The starting design was a 115-residue nanobody modelled against a DUF3194 domain-containing protein from Thermoprotei. Residues are numbered sequentially along each chain, not by an antibody scheme.

Target: MKKKYVINLGINLNSLTETFLEELVIKVNEFIRRSIVSKINLGRDLEVNTSITVELSNSLTCDVLVELISSKPIPIEYEVIIDNIIDDAFKLLEDMLLEVSSNDSGSKH

Starting nanobody: EVQLVESGGGLVQAGESLRLSCAASGSPLPVLLWGWYRQPPGKQREGVAAINIFDKIDYAESVKGRFAISKANAKNTVYLQMNSLRPEDTAVYYCKVTVGRTDYWGQGTQVTVSS

Predicted structure:
């Protein structure tokens, strides 16, 4: 399953470093993989491949690919579960971007 | 709905240590911000320590060098190590977690430091 999200939060994109974007990818990937393990029975025959690409140009985009590979038929409900996990990953991405924006003002302990 | 379980409070003598724990459950997303707050007797609640999802840490000036915040993501738990305790650290300690745009508060745990 492949989904694309274009981030439109009104935040300053020029303040985003390559190192920070890499950290976002790591956090999103960790969330997706842990969510799959908690909601899907992987067993011995089900492989999961994830690919997350964040690109910064005139806008910030996030592409997520999740592949399930099995020698046996994959339950149809797993597609719905994966779709919801990816939607939640985009929500997490937004929340992390907003958290960094608010913390740049630097006034709270 | 997110639920918080706080533990580790108690009565200790000045100079001793305590470790507080706060475990979060029922969250569909990772915790963005963990916070420890305290309310001394007859005073307003005040911030003590915070750690966010990027491991940025903030401390109140009165606890710097004595208290240490840490988290275990696998357990969805935050800790507050409180060393060199003083009678003025006596308070009810509260865990706060931020998930999405919502803050959740623990019920609090009493810490009492006798001289």
């Amino acid at each position: 399953m492949k989904k694309k999200y274009v981030i439109n939060l009104g935040i300053n994109l020029n303040s985003l470093t390559e190192t920070f974007l890499e950290e976002l990818v790591i956090k999103v990937n960790e969330f997706i993989r842990r969510s799959i393990v908690s909601k899907i029975n992987l067993g011995r025959d089900l492989e999961v491949n994830t690919s997350i690409t964040v690109e910064l140009s005139n806008s910030l985009t996030c592409d997520v690919l999740v592949e399930l590979i099995s020698s046996k038929p994959i339950p149809i409900e797993y597609e719905v579960i994966i779709d919801n996990i990816i939607d939640d990953a985009f929500k997490l991405l937004e929340d992390m971007l907003l958290e960094v924006s608010s913390n740049d003002s630097g006034s709270k302990h | 709905e997110v639920q918080l379980v706080e533990s580790g409070g108690g009565l200790v003598q000045a100079g001793e240590s305590l470790r507080l724990s706060c475990a979060a459950s029922g969250s569909p997303l990772p915790v963005l911000l963990w916070g420890w707050y305290r309310q001394p007797p007859g005073k307003q609640r005040e911030g003590v320590a915070a750690i966010n999802i990027f491991d940025k840490i903030d401390y109140a000036e009165s606890v710097k060098g004595r208290f240490a915040i840490s988290k275990a993501n696998a357990k969805n738990t935050v800790y507050l190590q409180m060393n060199s305790l003083r009678p003025e650290d006596t308070a009810v300690y509260y865990c706060k977690v931020t998930v999405g745009r919502t803050d959740y508060w623990g019920q609090g745990t009493q810490v009492t430091v006798s001289s």

The nanobody sat against a helical face of the target, holding on through CDR1 and CDR2. From CDR1, Leu29 lay against target Phe31 and Asp88, Pro30 against Phe31 and Leu92, and Leu32 against Asp95. From CDR2, Ile53 touched target Lys27 and Met96, with a backbone hydrogen bond to Lys27, while Phe54 nestled among Phe20, Glu23, Leu24, Met96 and Val100. All structures and binding effects here, however plausible, were computed rather than measured.

## Variant 1: F54Y

The replacement F54Y was made in the binder's CDR2, and the predicted outcome was a large decline in binding. Phe54 had occupied a mostly hydrophobic patch around target Phe20, Leu24 and Met96; with tyrosine, the nanobody could not be placed reliably. Tyrosine adds only a hydroxyl, so the patch may have lacked either room or a hydrogen-bonding partner for it.

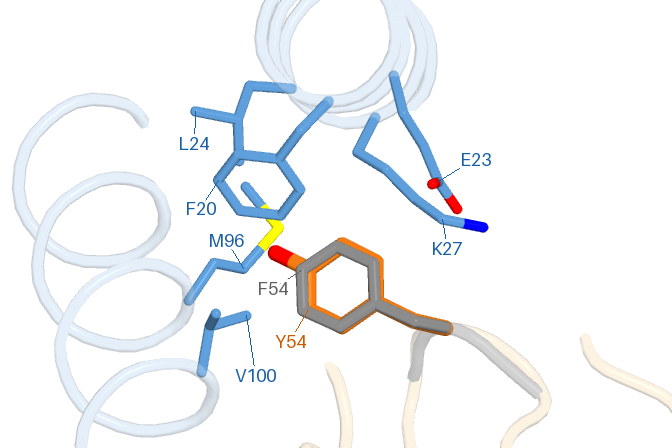
F54Y laid onto the earlier pose, with the old side chain gray, the new one orange, and target residues including Phe20, Leu24 and Met96 blue. Here and below, any dashes link polar atoms that lie close in one sampled model; the text goes by what most predictions agree on, which may be fewer bonds.

## Variant 2: D58N

With D58N in the binder, predicted affinity fell. Asp58, in CDR2, had made no consistent contact with the target, yet exchanging its carboxylate for a neutral amide left the pose uncertain. The contacts did not explain this result.

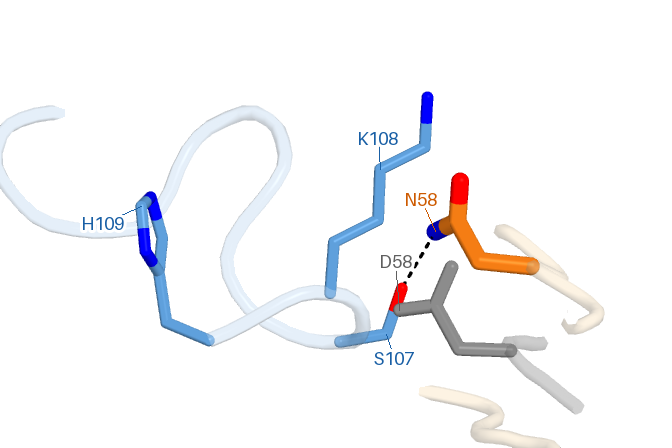
D58N, shown with target Ser107, Lys108 and His109.

## Variant 3: F54A

Variant F54A, modelled against the target, showed a large loss in affinity. No dependable pose emerged. Alanine keeps only a methyl group where the phenyl ring had touched five target residues, so it presumably left most of that hydrophobic patch uncovered.

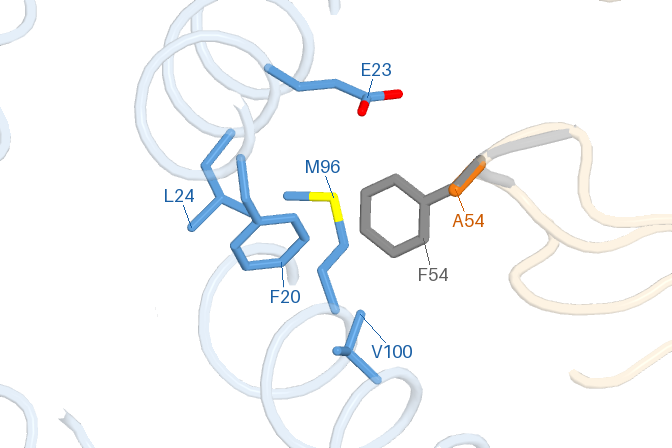
F54A laid onto the earlier pose, beside target Phe20, Glu23, Leu24, Met96 and Val100.

## Variant 4: L29F

Once L29F was made in CDR1, predicted recognition of the target improved. Phe29 kept the leucine's contacts with target Phe31 and Asp88 and also reached Leu92. The broader ring probably covered more of the nonpolar surface formed by Phe31 and Leu92. Elsewhere, binder Phe54 gained contact with target Lys27, and Arg101 in CDR3 formed a salt bridge with target Asp95. This became the best design so far, and Phe29 was carried forward.

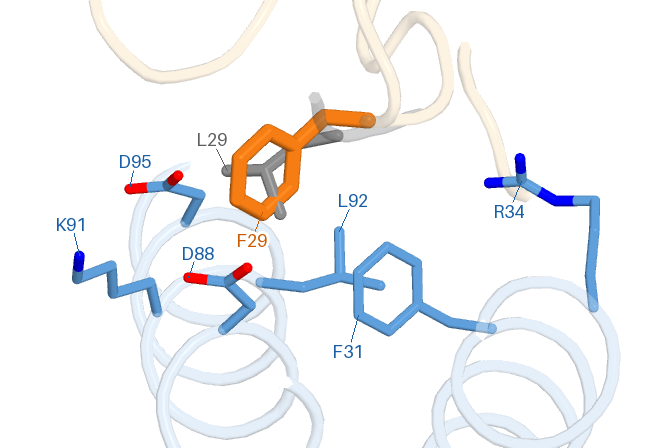
L29F, with target Phe31, Asp88 and Leu92 among the residues drawn.

## Variant 5: F54I

With F54I on the binder, computed affinity decreased relative to the best design so far. Of the phenylalanine's six target neighbours, isoleucine retained only Phe20. It is hydrophobic too, but its shorter, branched shape apparently could not span the patch. Binder Leu33 picked up a contact with target Glu99, while binder Lys71 came close to target Lys27, a potentially repulsive pairing.

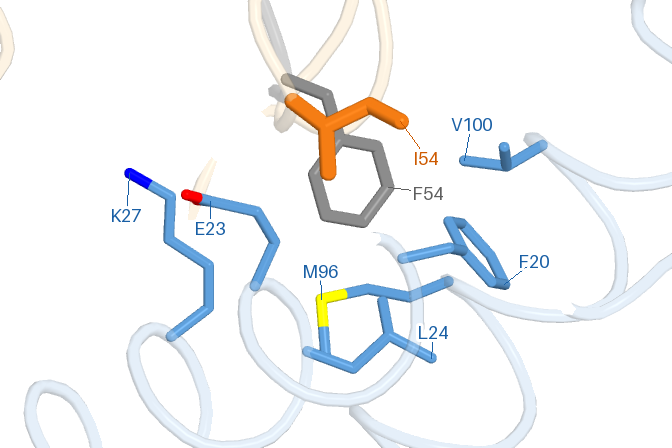
F54I beside target Phe20, Glu23, Leu24, Lys27, Met96 and Val100.

## Variant 6: I53L

The prediction for I53L was weaker binding. At this CDR2 position, leucine touched target Lys27 and Met96 just as isoleucine had, but binder Pro30 lost its contact with target Phe31. Moving the branch point of the side chain may have subtly changed how the nanobody was seated, although the local contacts showed no reason for the decline.

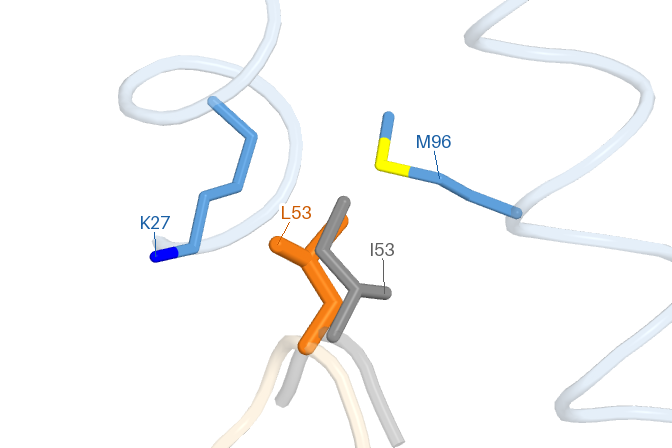
I53L next to target Lys27 and Met96.

## Variant 7: R101F

CDR3 received the replacement R101F, and predicted binding declined sharply. Arg101 had formed salt bridges with target Glu94 and Asp95, neighbouring acids on a helix. A phenyl ring offers them neither positive charge nor hydrogen bonds, which probably explains why the variant had no well-defined pose.

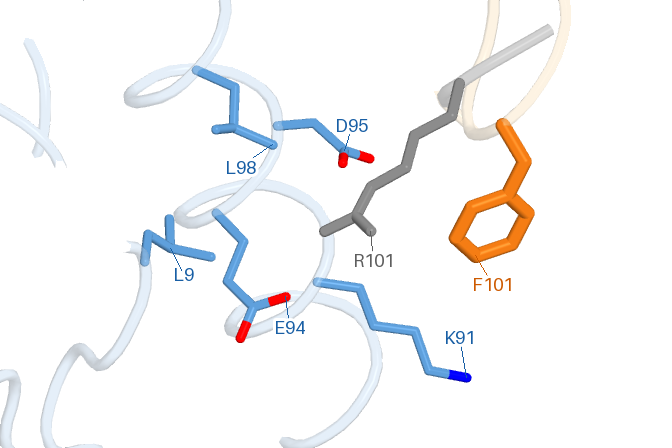
R101F laid onto the earlier pose, near target Glu94, Asp95 and Leu98.

## Variant 8: F29K

When F29K went into the binder, predicted affinity fell steeply. Phe29 had rested on target Phe31, Asp88 and Leu92, whereas lysine kept no stable contact, even with the acidic Asp88. A new contact between binder Asn52 and target Glu99 did not compensate. Together with the leucine and phenylalanine results, this suggested that the site rewarded nonpolar coverage more than a possible charge pair.

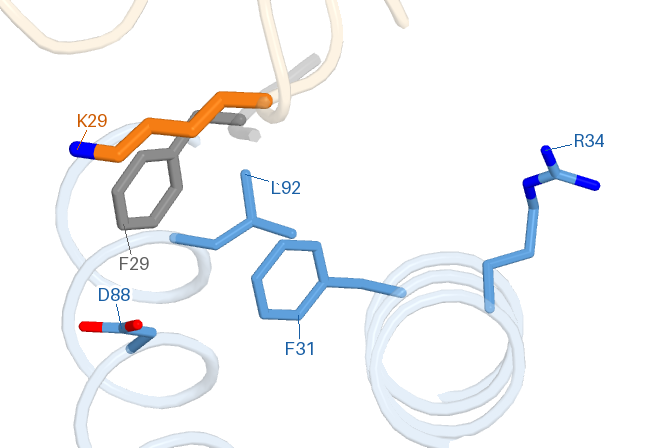
F29K with target Phe31, Arg34, Asp88 and Leu92.

## Variant 9: L32E

Variant L32E showed a large loss in computed affinity. In the best design so far, Leu32 of CDR1 lay against target Asp95 and Met96; with glutamate, no convincing pose was found. The replacement would put a negative charge beside an aspartate and a greasy methionine, so repulsion and the cost of shedding water may both have contributed.

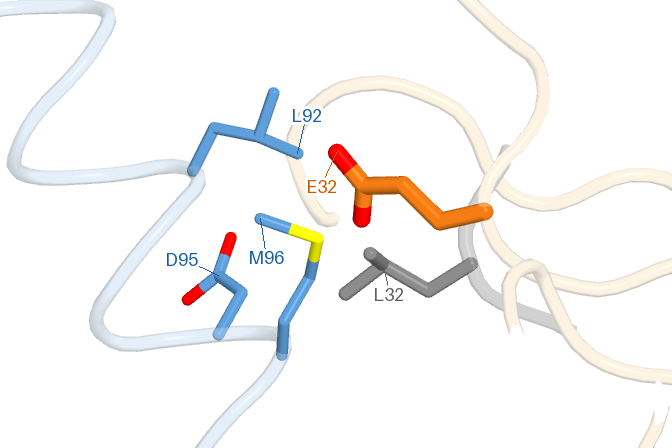
L32E beside target Leu92, Asp95 and Met96.

## Variant 10: F54G

With F54G, recognition of the target was expected to deteriorate badly. The model could not settle on a pose. Glycine removes the entire side chain from the patch around target Phe20 and Leu24, and it may also loosen the CDR2 backbone. The alanine result suggested that losing the ring was damaging enough by itself.

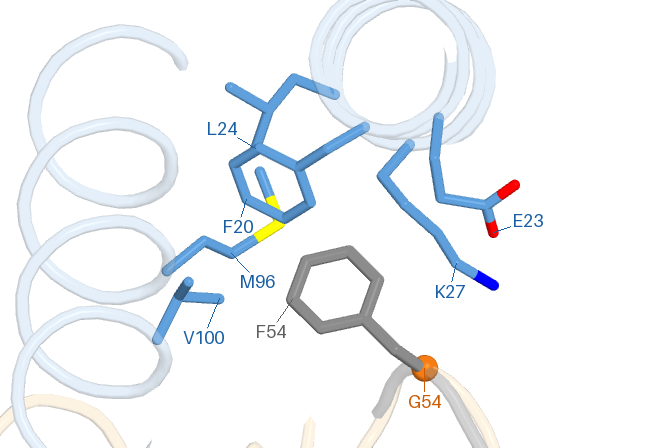
F54G laid onto the earlier pose, facing target Phe20, Leu24, Met96 and their neighbours.

## Variant 11: F54P

Variant F54P had far lower predicted affinity than the best design so far. Its placement on the target was again unreliable. Proline's small ring folds back onto the backbone, so it probably could not reach across the surface that phenylalanine had covered. It also removes a backbone NH and restricts the loop's shape.

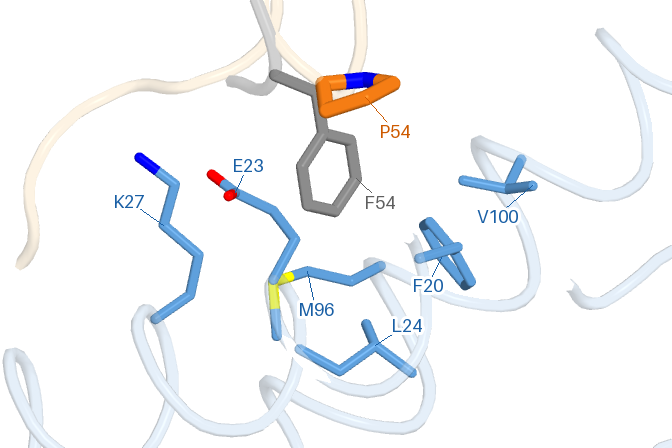
F54P laid onto the earlier pose, with target Phe20, Leu24 and Met96 among those shown.

## Variant 12: L32I

The model suggested that L32I strengthened binding. Isoleucine kept the contact with target Asp95 but exchanged Met96 for Glu99, one helical turn beyond Asp95. Binder Asn52 in CDR2 also came to lie against Glu99 and hydrogen-bond to it. Since leucine and isoleucine are isomers, the gain likely came from shape, with the different branching letting both loops settle around that glutamate. This became the best design so far, carrying Phe29 and Ile32.

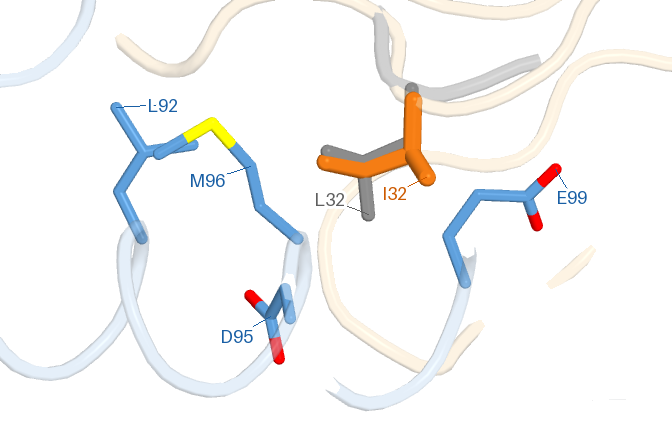
L32I with target Leu92, Asp95, Met96 and Glu99.

## Variant 13: F54L

The binder was given F54L, and the predicted result was a large decline. Leucine still touched target Phe20, Leu24 and Lys27 and added Val100, but it lost Glu23 and Met96. The backbone hydrogen bond from binder Ile53 to target Lys27 also disappeared. A flat aromatic ring seemed to fill the patch, and perhaps position the adjacent backbone, in a way that a branched aliphatic chain could not.

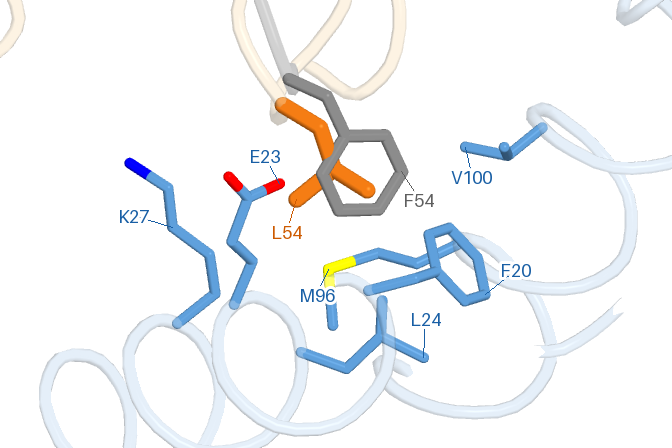
F54L among target Phe20, Glu23, Leu24, Lys27, Met96 and Val100.

## Variant 14: F54I

When F54I was put into the design that now carried Ile32, predicted affinity dropped a long way. Earlier, isoleucine had at least held on to target Phe20; here no trustworthy pose replaced the phenylalanine's contacts. The penalty was larger this time, but both backgrounds pointed to a poor match in shape.

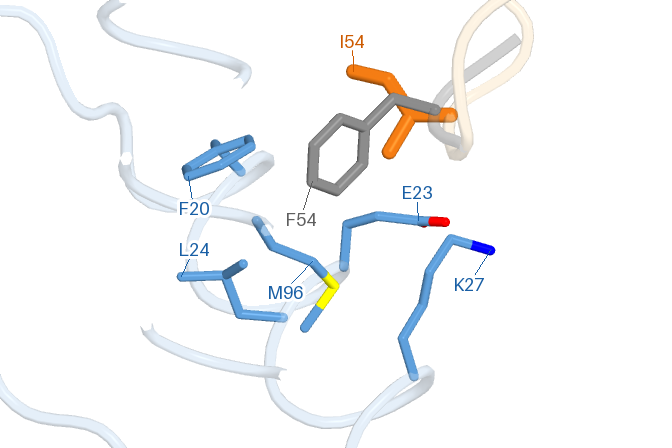
F54I laid onto the earlier pose, beside target Phe20, Glu23, Leu24, Lys27 and Met96.

## Variant 15: G100R

Variant G100R, modelled against the target, showed a gain in affinity. Gly100 in CDR3 had only grazed target Asp95. Arginine lay along Lys91 and Asp95 and formed a salt bridge with the aspartate, while binder Phe29 gained contact with Lys91. The long side chain probably supplied both packing surface and a second positive charge, beside Arg101, for this acidic stretch of helix. Arg100 joined Phe29 and Ile32 in the best design so far.

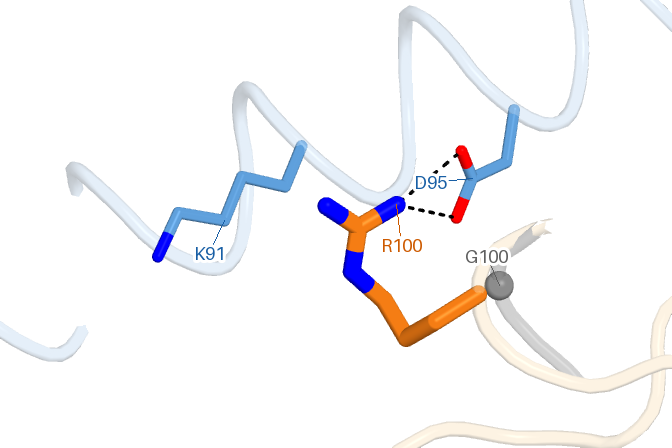
G100R next to target Lys91 and Asp95.

## Variant 16: I32Y

After I32Y, predicted recognition of the target deteriorated. Tyrosine touched target Met96 and Glu99 instead of Asp95 and Glu99, and the nanobody shifted. Binder Arg101 gained packing against Asp95 and Glu99, plus a salt bridge to the latter. However, binder Asn52 lost its hydrogen bond and packing with Glu99, and Leu33 parted from target His109. The ring was probably too bulky to preserve the arrangement that isoleucine allowed.

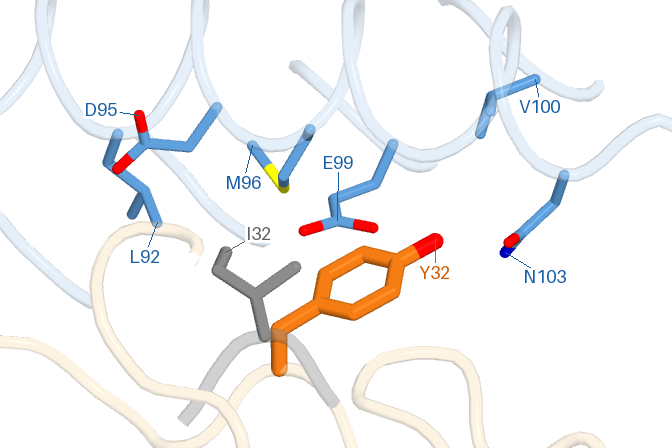
I32Y with target Asp95, Met96, Glu99 and surrounding residues.

## Variant 17: F54K

With F54K on the binder, computed affinity decreased greatly relative to the best design so far. No credible pose was obtained. Although target Glu23 offered a possible partner, lysine would bring a flexible, charged chain into a largely nonpolar patch bordered by the target's own Lys27. Like the other replacements here, it apparently could not stand in for the plain phenyl ring.

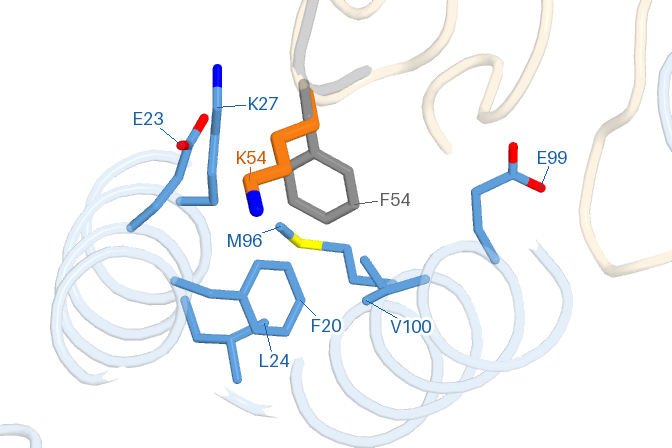
F54K near target Phe20, Glu23, Leu24, Lys27 and Met96.

## The resulting design and the target's preferences

The best design overall was variant 15, combining L29F+L32I+G100R. It was predicted to bind far better than the starting nanobody, and its interface was modelled with confidence.

Final nanobody: EVQLVESGGGLVQAGESLRLSCAASGSPFPVILWGWYRQPPGKQREGVAAINIFDKIDYAESVKGRFAISKANAKNTVYLQMNSLRPEDTAVYYCKVTVRRTDYWGQGTQVTVSS

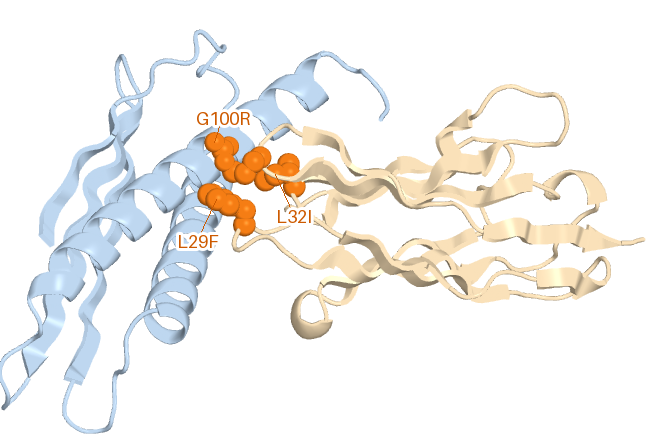
The whole final complex, with the target pale blue, the binder pale orange, and the side chains that differ from the start as orange spheres.

The predictions favored aromatic rings on two hydrophobic patches of the target. Binder Phe54 covered the one around Phe20, Leu24 and Met96, and every alternative tried fared worse, including tyrosine and leucine. Binder Phe29, with Pro30 alongside, covered target Phe31 and Leu92, where it did better than leucine and much better than lysine.

Between these rings, the models preferred compact, beta-branched side chains. Isoleucine outperformed leucine at both binder positions 32 and 53. Ile32 went with a hydrogen bond from binder Asn52 to target Glu99, and Ile53 made a backbone hydrogen bond to target Lys27.

The acidic stretch at target Glu94 and Asp95 was best met by positive charge, supplied by binder Arg100 and Arg101. The predictions argued against putting charges on the hydrophobic patches, placing an acid or a bulky ring at binder position 32, or trading Arg101 for a nonpolar ring. They also favored keeping binder Asp58 over asparagine, for reasons the contacts did not reveal.